# Designing a minibinder against an Lrp/AsnC family regulator

The target, an Lrp/AsnC family transcriptional regulator from Pseudomonadota: MNKLEQKILKYFQAFPDLALSEIAEKVGMSNSALWKRLRKLECEGFIEGKANILNQDALGLKVTVIAEVKLTKNTTQALDEFEAAVKQHKKILSCYAMSGDSDYLLKIVDKDIKDYEEFLREGLANLPYISSLKSSFALKCVKNSTHLPISS

The starting binder, 72 residues long: GKKIIRISIVLTIARDDPRKDEIIREYMRLVREIVDEAERNAGGDRVLWNATINFVDEPIEPSVEITIEVSN

Modelled complex:
Amino acid sequence: MNKLEQKILKYFQAFPDLALSEIAEKVGMSNSALWKRLRKLECEGFIEGKANILNQDALGLKVTVIAEVKLTKNTTQALDEFEAAVKQHKKILSCYAMSGDSDYLLKIVDKDIKDYEEFLREGLANLPYISSLKSSFALKCVKNSTHLPISS
Amino acid sequence: GKKIIRISIVLTIARDDPRKDEIIREYMRLVREIVDEAERNAGGDRVLWNATINFVDEPIEPSVEITIEVSN
Repeated sequence: MNKLEQKILKYFQAFPDLALSEIAEKVGMSNSALWKRLRKLECEGFIEGKANILNQDALGLKVTVIAEVKLTKNTTQALDEFEAAVKQHKKILSCYAMSGDSDYLLKIVDKDIKDYEEFLREGLANLPYISSLKSSFALKCVKNSTHLPISS
Repeated sequence: GKKIIRISIVLTIARDDPRKDEIIREYMRLVREIVDEAERNAGGDRVLWNATINFVDEPIEPSVEITIEVSN
């Protein structure tokens, strides 16, 4: 990815409400050339989509839990089954396969601790092959950025 | 300055315990009580806590272990 494309992506990510004509002006391109270049970047996989960012606290999702999970076995089948089950729960916002002492790290949101207890009992405790579930509650969201660093 | 109080609460329970749902419910109630009491008594100190459930294949009686660590 060249320096021009990096500059395009920086504006594209930083200013979602900027008209394409404004981005084109800042990077020194015609509108049609910018449009073609953005399509190229999307086809190449640099742009995965668009999403509105909502305020979690204002929506009443007062609890964020970081959960560490260990499984009883690490066979390909066990991992696939666990991952498929995780994908079914809307309250699980992210799931990472981890290097280190835990097999997976989950980020979970819920209205309050009482609702999390229900989700833990009815959802998380029933995930296939689970051997350990460690829940740590986030006390403060210091930073939660969707903006990726783009080298120049 | 202020102290940090770290509380780890660990339930160990047999994976196939027929009382699993009830035991987890009571466990989470216990966790809430411990944390609430610690926060009431903190006097401005910071309380950090986590709750763990270990599911084991052995036919054991459920147990809860509480570890409290204080640091500056």

The site combines a target strand, Ser131 to Phe137, with neighboring helical residues. The binder's second strand pairs with that strand through backbone hydrogen bonds, while its first helix lies against target Glu117 and Arg121. All structures and outcomes here are model predictions, untested by experiment.

Each variant makes swaps in the working design, the best binder so far, and is compared with it.

## 1. Positions 15 and 53

Swapping arginine 15 to lysine and isoleucine 53 to proline is predicted to weaken binding greatly. No reliable pose emerges. Arg15 originally hydrogen-bonds to the target's Ile130 backbone, while Ile53 touches target Leu120 and pairs with Leu133. Proline lacks an amide hydrogen and may disrupt that pairing.

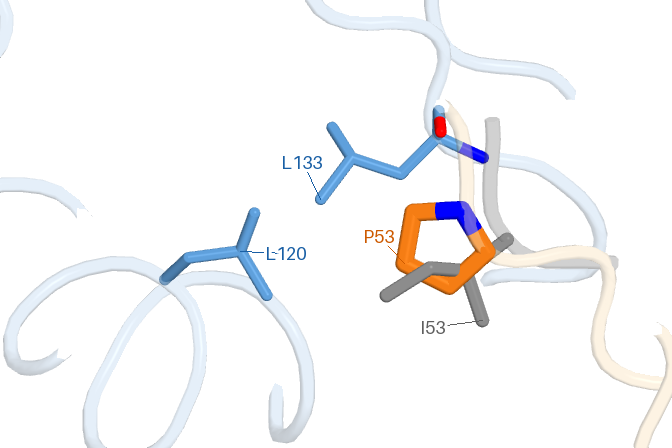
Isoleucine 53 to proline, overlaid on the earlier pose near Leu120 and Leu133, with the old side chain gray, the new orange and target residues blue. These views use one predicted model apiece and draw its polar contacts as dashes; some don't hold up in repeat predictions, and the text doesn't count them.

## 2. Positions 49 to 52

With tryptophan 49 to phenylalanine, asparagine 50 to serine, alanine 51 to leucine and threonine 52 to aspartate, the modelled interface deteriorates sharply. Leu51 reaches target Phe137, but position 49 loses it, and Ser50 only grazes target Lys134. The smaller side chains at 49 and 50 may cover the strand too thinly.

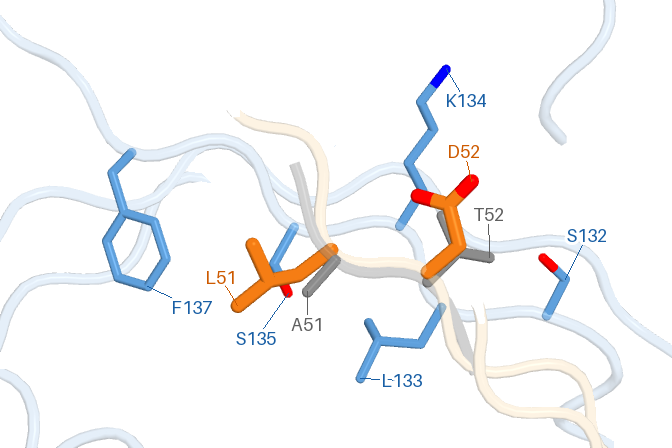
Alanine 51 to leucine and threonine 52 to aspartate, beside target Lys134, Ser135 and Phe137.

## 3. Positions 28 and 39

Methionine 28 to tyrosine, with glutamate 39 to leucine, improves the modelled interface. Where methionine meets only target Glu117, the broad ring also covers Ile113 and Leu120. Binder Arg32 and Trp49 gain contact with Ile113 too. Position 39 has no stable target contact, so burial of nonpolar surface by Tyr28 is the likelier cause. Both swaps carry forward.

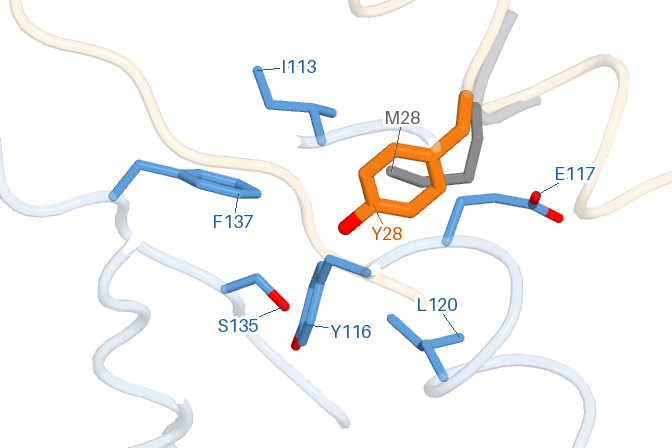
Methionine 28 to tyrosine, among target Ile113, Glu117 and Leu120.

## 4. Positions 47 and 51

Valine 47 to methionine and alanine 51 to proline are together predicted to weaken binding. Position 47 still only brushes target Leu139. Pro51 keeps a backbone bond to target Ser135 and adds contact with Phe137. The contacts do not explain the loss, though proline may strain the strand.

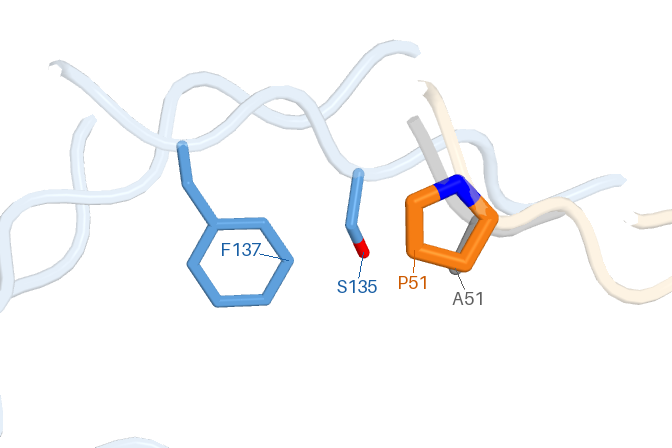
Alanine 51 to proline, beside target Ser135 and Phe137.

## 5. Positions 15 and 52

After arginine 15 to lysine and threonine 52 to tryptophan, the modelled interface deteriorates severely. No dependable pose remains to inspect. Either losing arginine's bond to target Ile130 or placing a bulky ring against target Lys134 could be responsible.

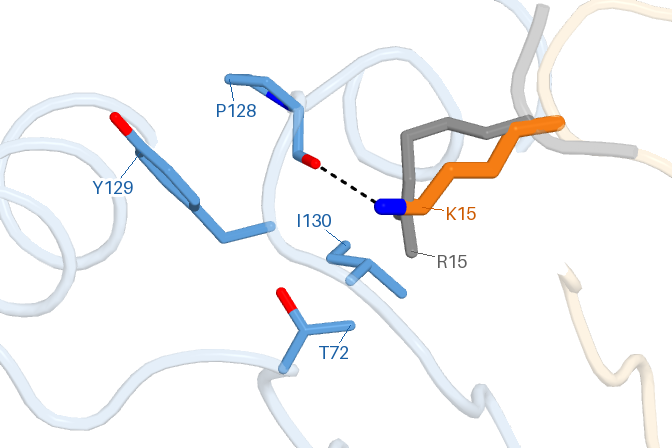
Arginine 15 to lysine, near target Thr72 and Ile130.

## 6. Positions 48 and 55

Leucine 48 to lysine, with phenylalanine 55 to tyrosine, is predicted to weaken binding. Position 48 stays at the fringe of target Leu139, and Tyr55 keeps phenylalanine's contacts with target Ala125, Ile130 and Ser131. A hydroxyl may suit this largely nonpolar patch poorly, but the contacts show no cause.

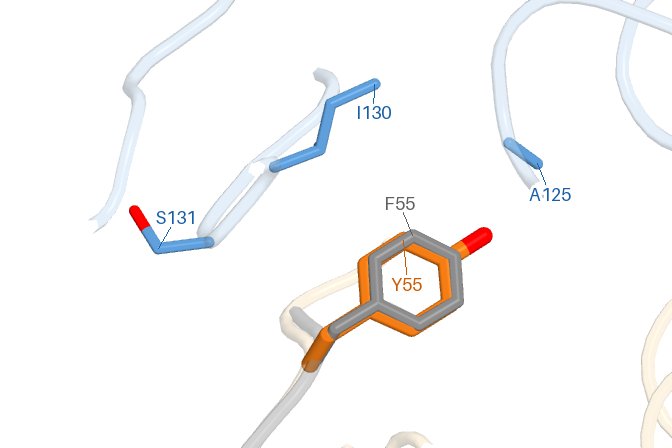
Phenylalanine 55 to tyrosine, beside target Ala125, Ile130 and Ser131.

## 7. Positions 9, 15 and 32

With isoleucine 9 to phenylalanine, arginine 15 to lysine and arginine 32 to methionine, the modelled interface improves. Phe9 makes no lasting target contact, and Lys15 gives up the bond to target Ile130. Met32 offers target Ile113 an uncharged, nonpolar partner, a plausible benefit. Binder Ile24 gains target Leu120, and binder Trp49 trades Ile113 for Leu139.

All three swaps are kept. Since Lys15 is tolerated here, suspicion in variants 1 and 5 shifts to Pro53 and Trp52.

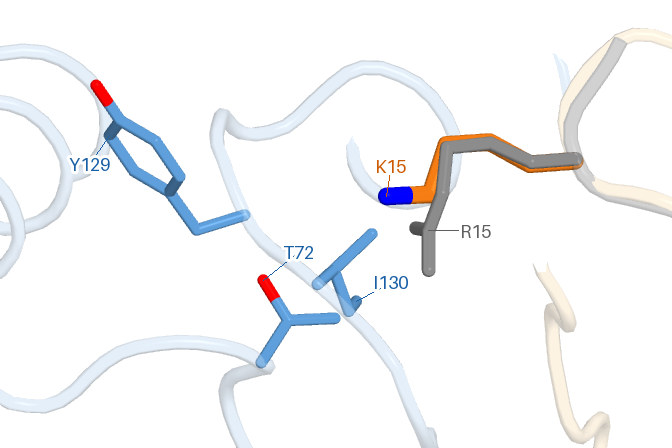
Arginine 15 to lysine, with target Thr72, Tyr129 and Ile130.

## 8. Positions 21, 24, 50 and 53

Aspartate 21 to alanine, isoleucine 24 to leucine, asparagine 50 to valine and isoleucine 53 to valine jointly make the modelled interface deteriorate. Ala21 rests on target Arg121, and positions 24 and 50 keep their partners. Val53, one carbon shorter, no longer reaches target Leu120, which may explain the decline.

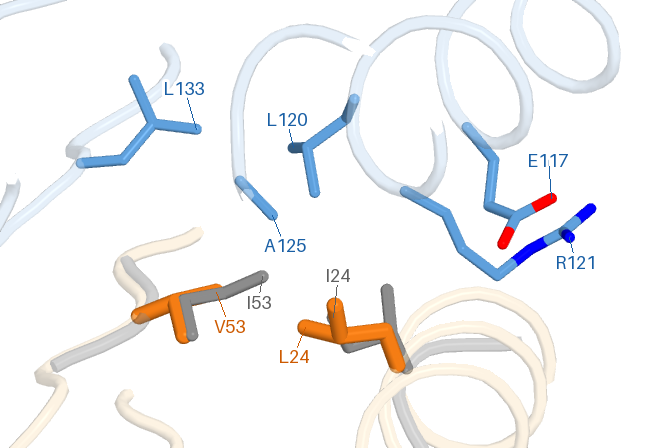
Isoleucine 24 to leucine and isoleucine 53 to valine, near target Leu120, Arg121 and Leu133.

## 9. Positions 51 and 52

Alanine 51 to asparagine, with threonine 52 to tryptophan, is predicted to weaken binding markedly. Yet Asn51 adds a hydrogen bond to the target's Ser135 backbone, and Trp52 still meets Lys134. The contacts give no reason, although Trp52 also appears in variant 5.

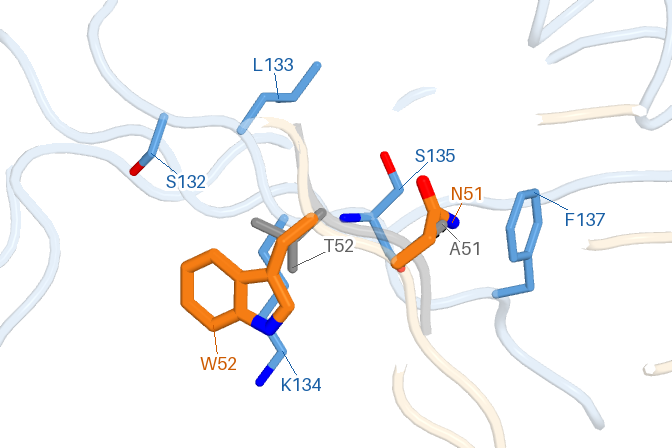
Alanine 51 to asparagine and threonine 52 to tryptophan, opposite target Lys134 and Ser135.

## 10. Positions 14, 21 and 60

Alanine 14 to glycine, aspartate 21 to serine and isoleucine 60 to valine leave the modelled interface about level. Ser21 hydrogen-bonds to target Arg121, which aspartate only skims, while the other two make no consistent target contact. The new bond may merely offset lost charge attraction. The working design stands.

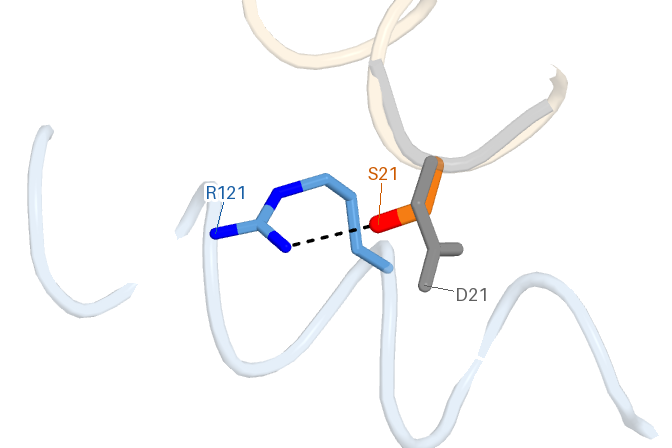
Aspartate 21 to serine, beside target Arg121.

## 11. Positions 51 and 52

The modelled interface deteriorates with alanine 51 to aspartate and threonine 52 to alanine. Contacts with target Ser135 and Lys134 persist, so the cause is unclear. Aspartate generally favors strands less than alanine, and alanine less than threonine.

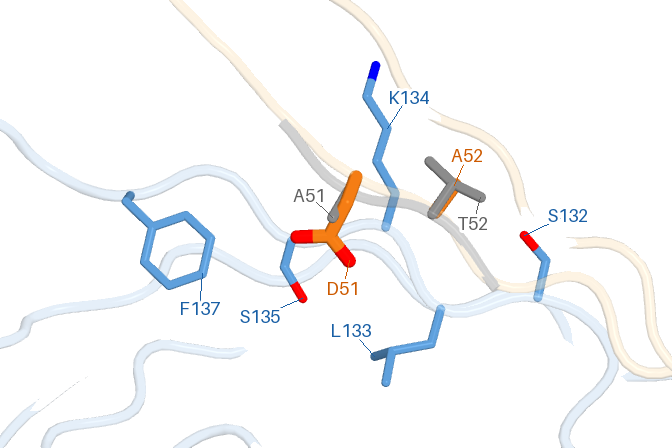
Alanine 51 to aspartate and threonine 52 to alanine, opposite target Lys134 and Ser135.

## 12. Positions 21, 25, 53 and 55

Aspartate 21 to glutamate, arginine 25 to histidine, isoleucine 53 to methionine and phenylalanine 55 to proline are predicted to weaken binding drastically. The complex has no trustworthy pose. Proline is a natural suspect, removing the ring on target Ala125 and Ile130 and possibly disturbing the pairing with Ser131.

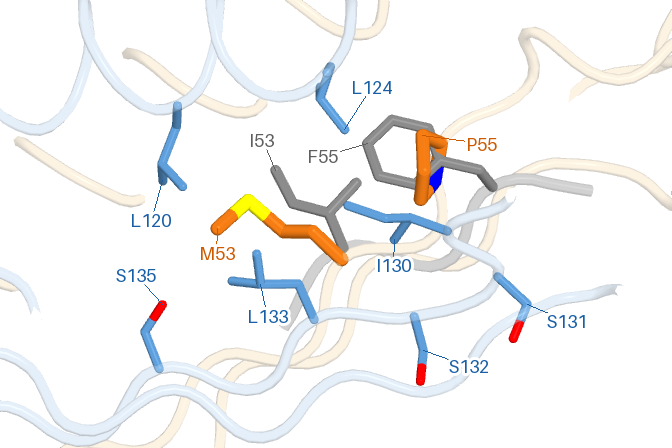
Phenylalanine 55 to proline and isoleucine 53 to methionine, near target Leu120, Ile130, Ser131 and Leu133.

## 13. Positions 25, 52, 53 and 55

With arginine 25 to tryptophan, threonine 52 to tyrosine, isoleucine 53 to methionine and phenylalanine 55 to asparagine, the modelled interface deteriorates steeply. Placement of the binder becomes uncertain. Arg25's contacts with target Glu117 and Arg121 and three strand positions are disturbed at once, so no single swap can be blamed.

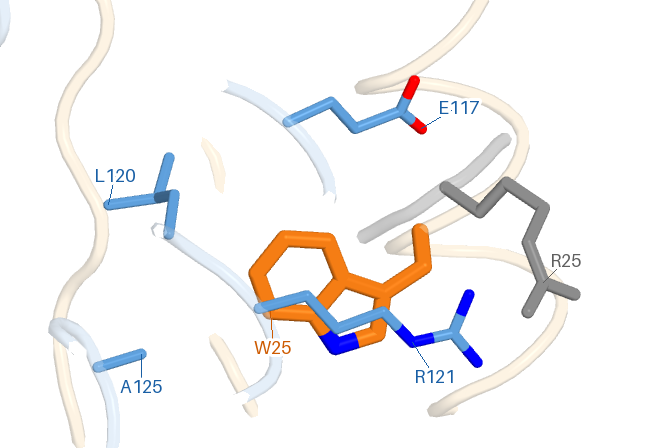
Arginine 25 to tryptophan, near target Glu117 and Arg121.

## 14. Positions 48 and 55

Leucine 48 to phenylalanine, with phenylalanine 55 to valine, is predicted to weaken binding substantially. Phe48 settles on target Leu139, but binder Trp49 loses it. Val55 keeps the pairing with target Ser131 while losing Ala125 and Ile130, and binder Ile24 leaves Leu120. Valine seems too small for this patch.

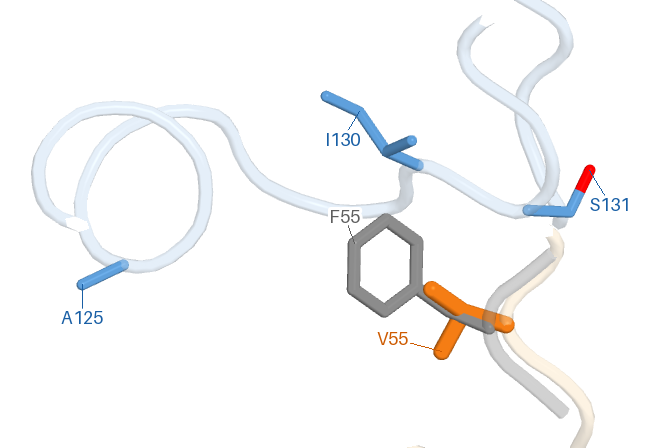
Phenylalanine 55 to valine, beside target Ala125, Ile130 and Ser131.

## 15. Positions 15, 24, 25 and 47

Lysine 15 to phenylalanine, isoleucine 24 to valine, arginine 25 to isoleucine and valine 47 to alanine make the modelled interface deteriorate badly. No convincing pose results. Shorter, beta-branched residues at 24 and 25 might unsettle the binder helix or fall short of target Glu117, Leu120 and Arg121.

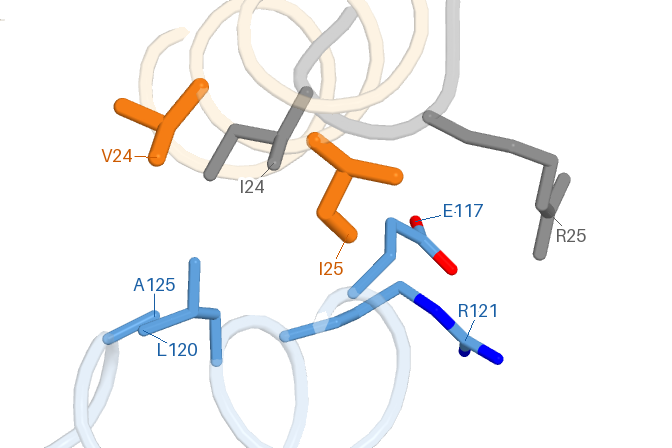
Arginine 25 to isoleucine and isoleucine 24 to valine, near target Glu117, Leu120 and Arg121.

## 16. Positions 21 and 60

Aspartate 21 to serine, with isoleucine 60 to valine, leaves predicted binding essentially unchanged. Ser21 again bonds to target Arg121, binder Lys20 bonds to target Asn126, and Val60 has no steady partner. Exposed hydrogen bonds compete with water, which may limit their value. Neither swap is kept.

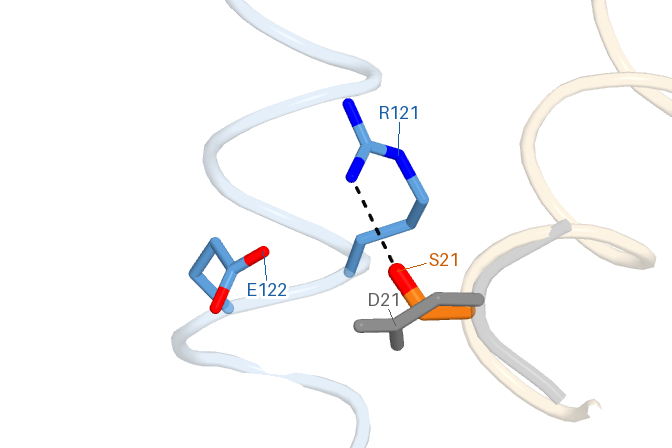
Aspartate 21 to serine, with target Arg121 and Glu122.

## 17. Positions 14 and 21

The modelled interface holds steady with alanine 14 to glycine and aspartate 21 to serine. The same bonds to target Arg121 and Asn126 appear, and Gly14 has no regular contact. Ser21 looks roughly neutral, and the working design stays.

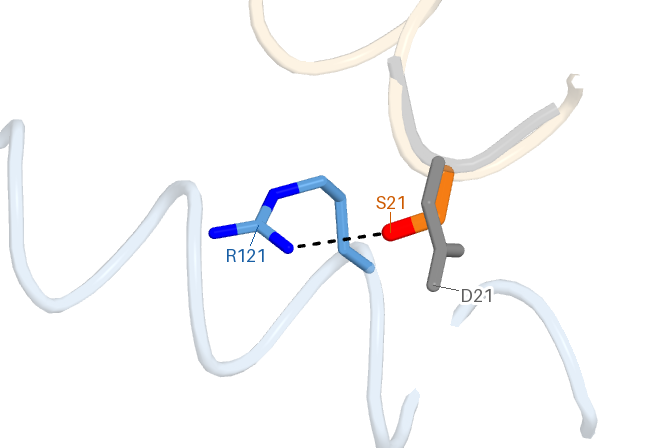
Aspartate 21 to serine, facing target Arg121.

## 18. Positions 13, 21, 29 and 55

Isoleucine 13 to valine, aspartate 21 to serine, arginine 29 to aspartate and phenylalanine 55 to tryptophan are predicted to strengthen binding. Trp55 keeps phenylalanine's contacts and extends to target Ser132 and Leu133. Ser21 bonds to target Arg121, and binder Arg25 no longer has its positive charge close to that residue. Val13 and Asp29 lack stable target contacts. With Ser21 apparently neutral, the larger ring is the likeliest contributor, though it is never tested alone. All four swaps carry forward.

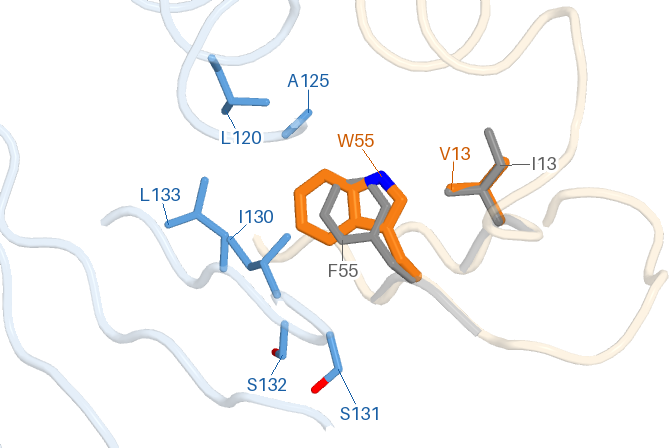
Phenylalanine 55 to tryptophan and isoleucine 13 to valine, with target Ala125, Ile130, Ser132 and Leu133.

## 19. Positions 52 and 53

With threonine 52 to valine and isoleucine 53 to leucine, the modelled interface deteriorates. Both keep their partners, target Lys134 for Val52 and Leu120 and Leu133 for Leu53. However, binder Ile24 loses Leu120, and the like charges of binder Arg25 and target Arg121 approach again. A change in side-chain shape may shift the helix.

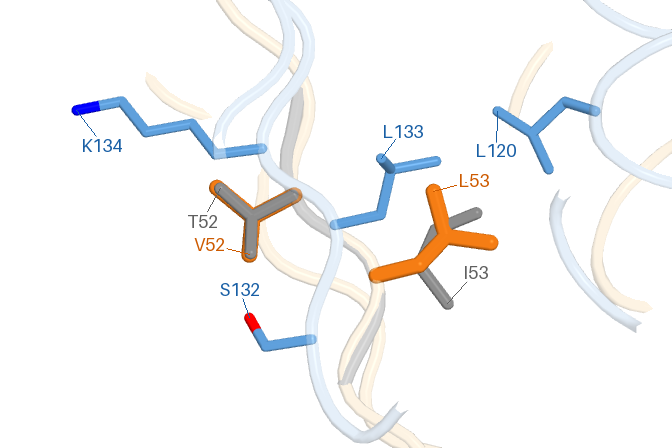
Isoleucine 53 to leucine and threonine 52 to valine, beside target Leu120, Leu133 and Lys134.

## What the target wants

The best design is variant 18, which combines its swaps with those of variants 3 and 7. Its modelled interface is confidently placed and far better than the starting one.

Final sequence: GKKIIRISFVLTVAKDDPRKSEIIREYYDLVMEIVDEALRNAGGDRVLWNATINWVDEPIEPSVEITIEVSN

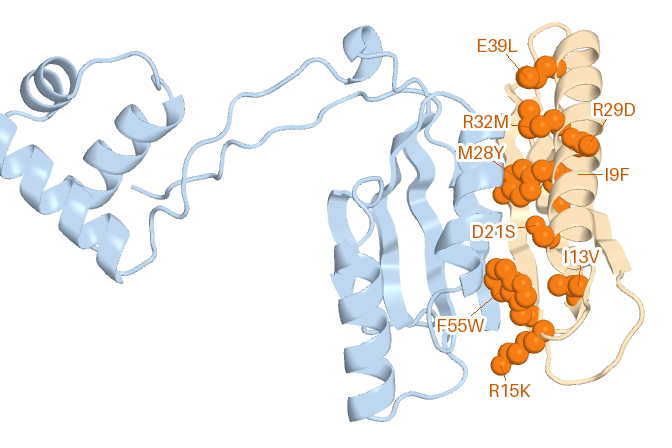
The final complex, with the target pale blue, the binder pale orange and side chains that differ from the start as orange spheres.

The predictions favor an intact binder strand, with Ala51, Ile53 and Trp55 pairing with target Ser135, Leu133 and Ser131. They favor small alanine at 51, threonine at 52 against target Lys134, isoleucine at 53 reaching Leu120, and a large aromatic at 55 over Ala125 and Ile130. Binder Trp49 covers target Phe137 and Leu139.

On the binder helix, they favor nonpolar bulk: Ile24 on target Leu120, Tyr28 across Ile113, Glu117, Leu120 and Phe137, and Met32 on Ile113. Arg25 is best retained against target Glu117 and Arg121, while position 21 accepts aspartate or serine.

Because swaps come in groups, these preferences remain inferences. The predictions disfavor proline in the pairing strand, bulky rings at 52, and smaller side chains at 24, 49, 53 or 55.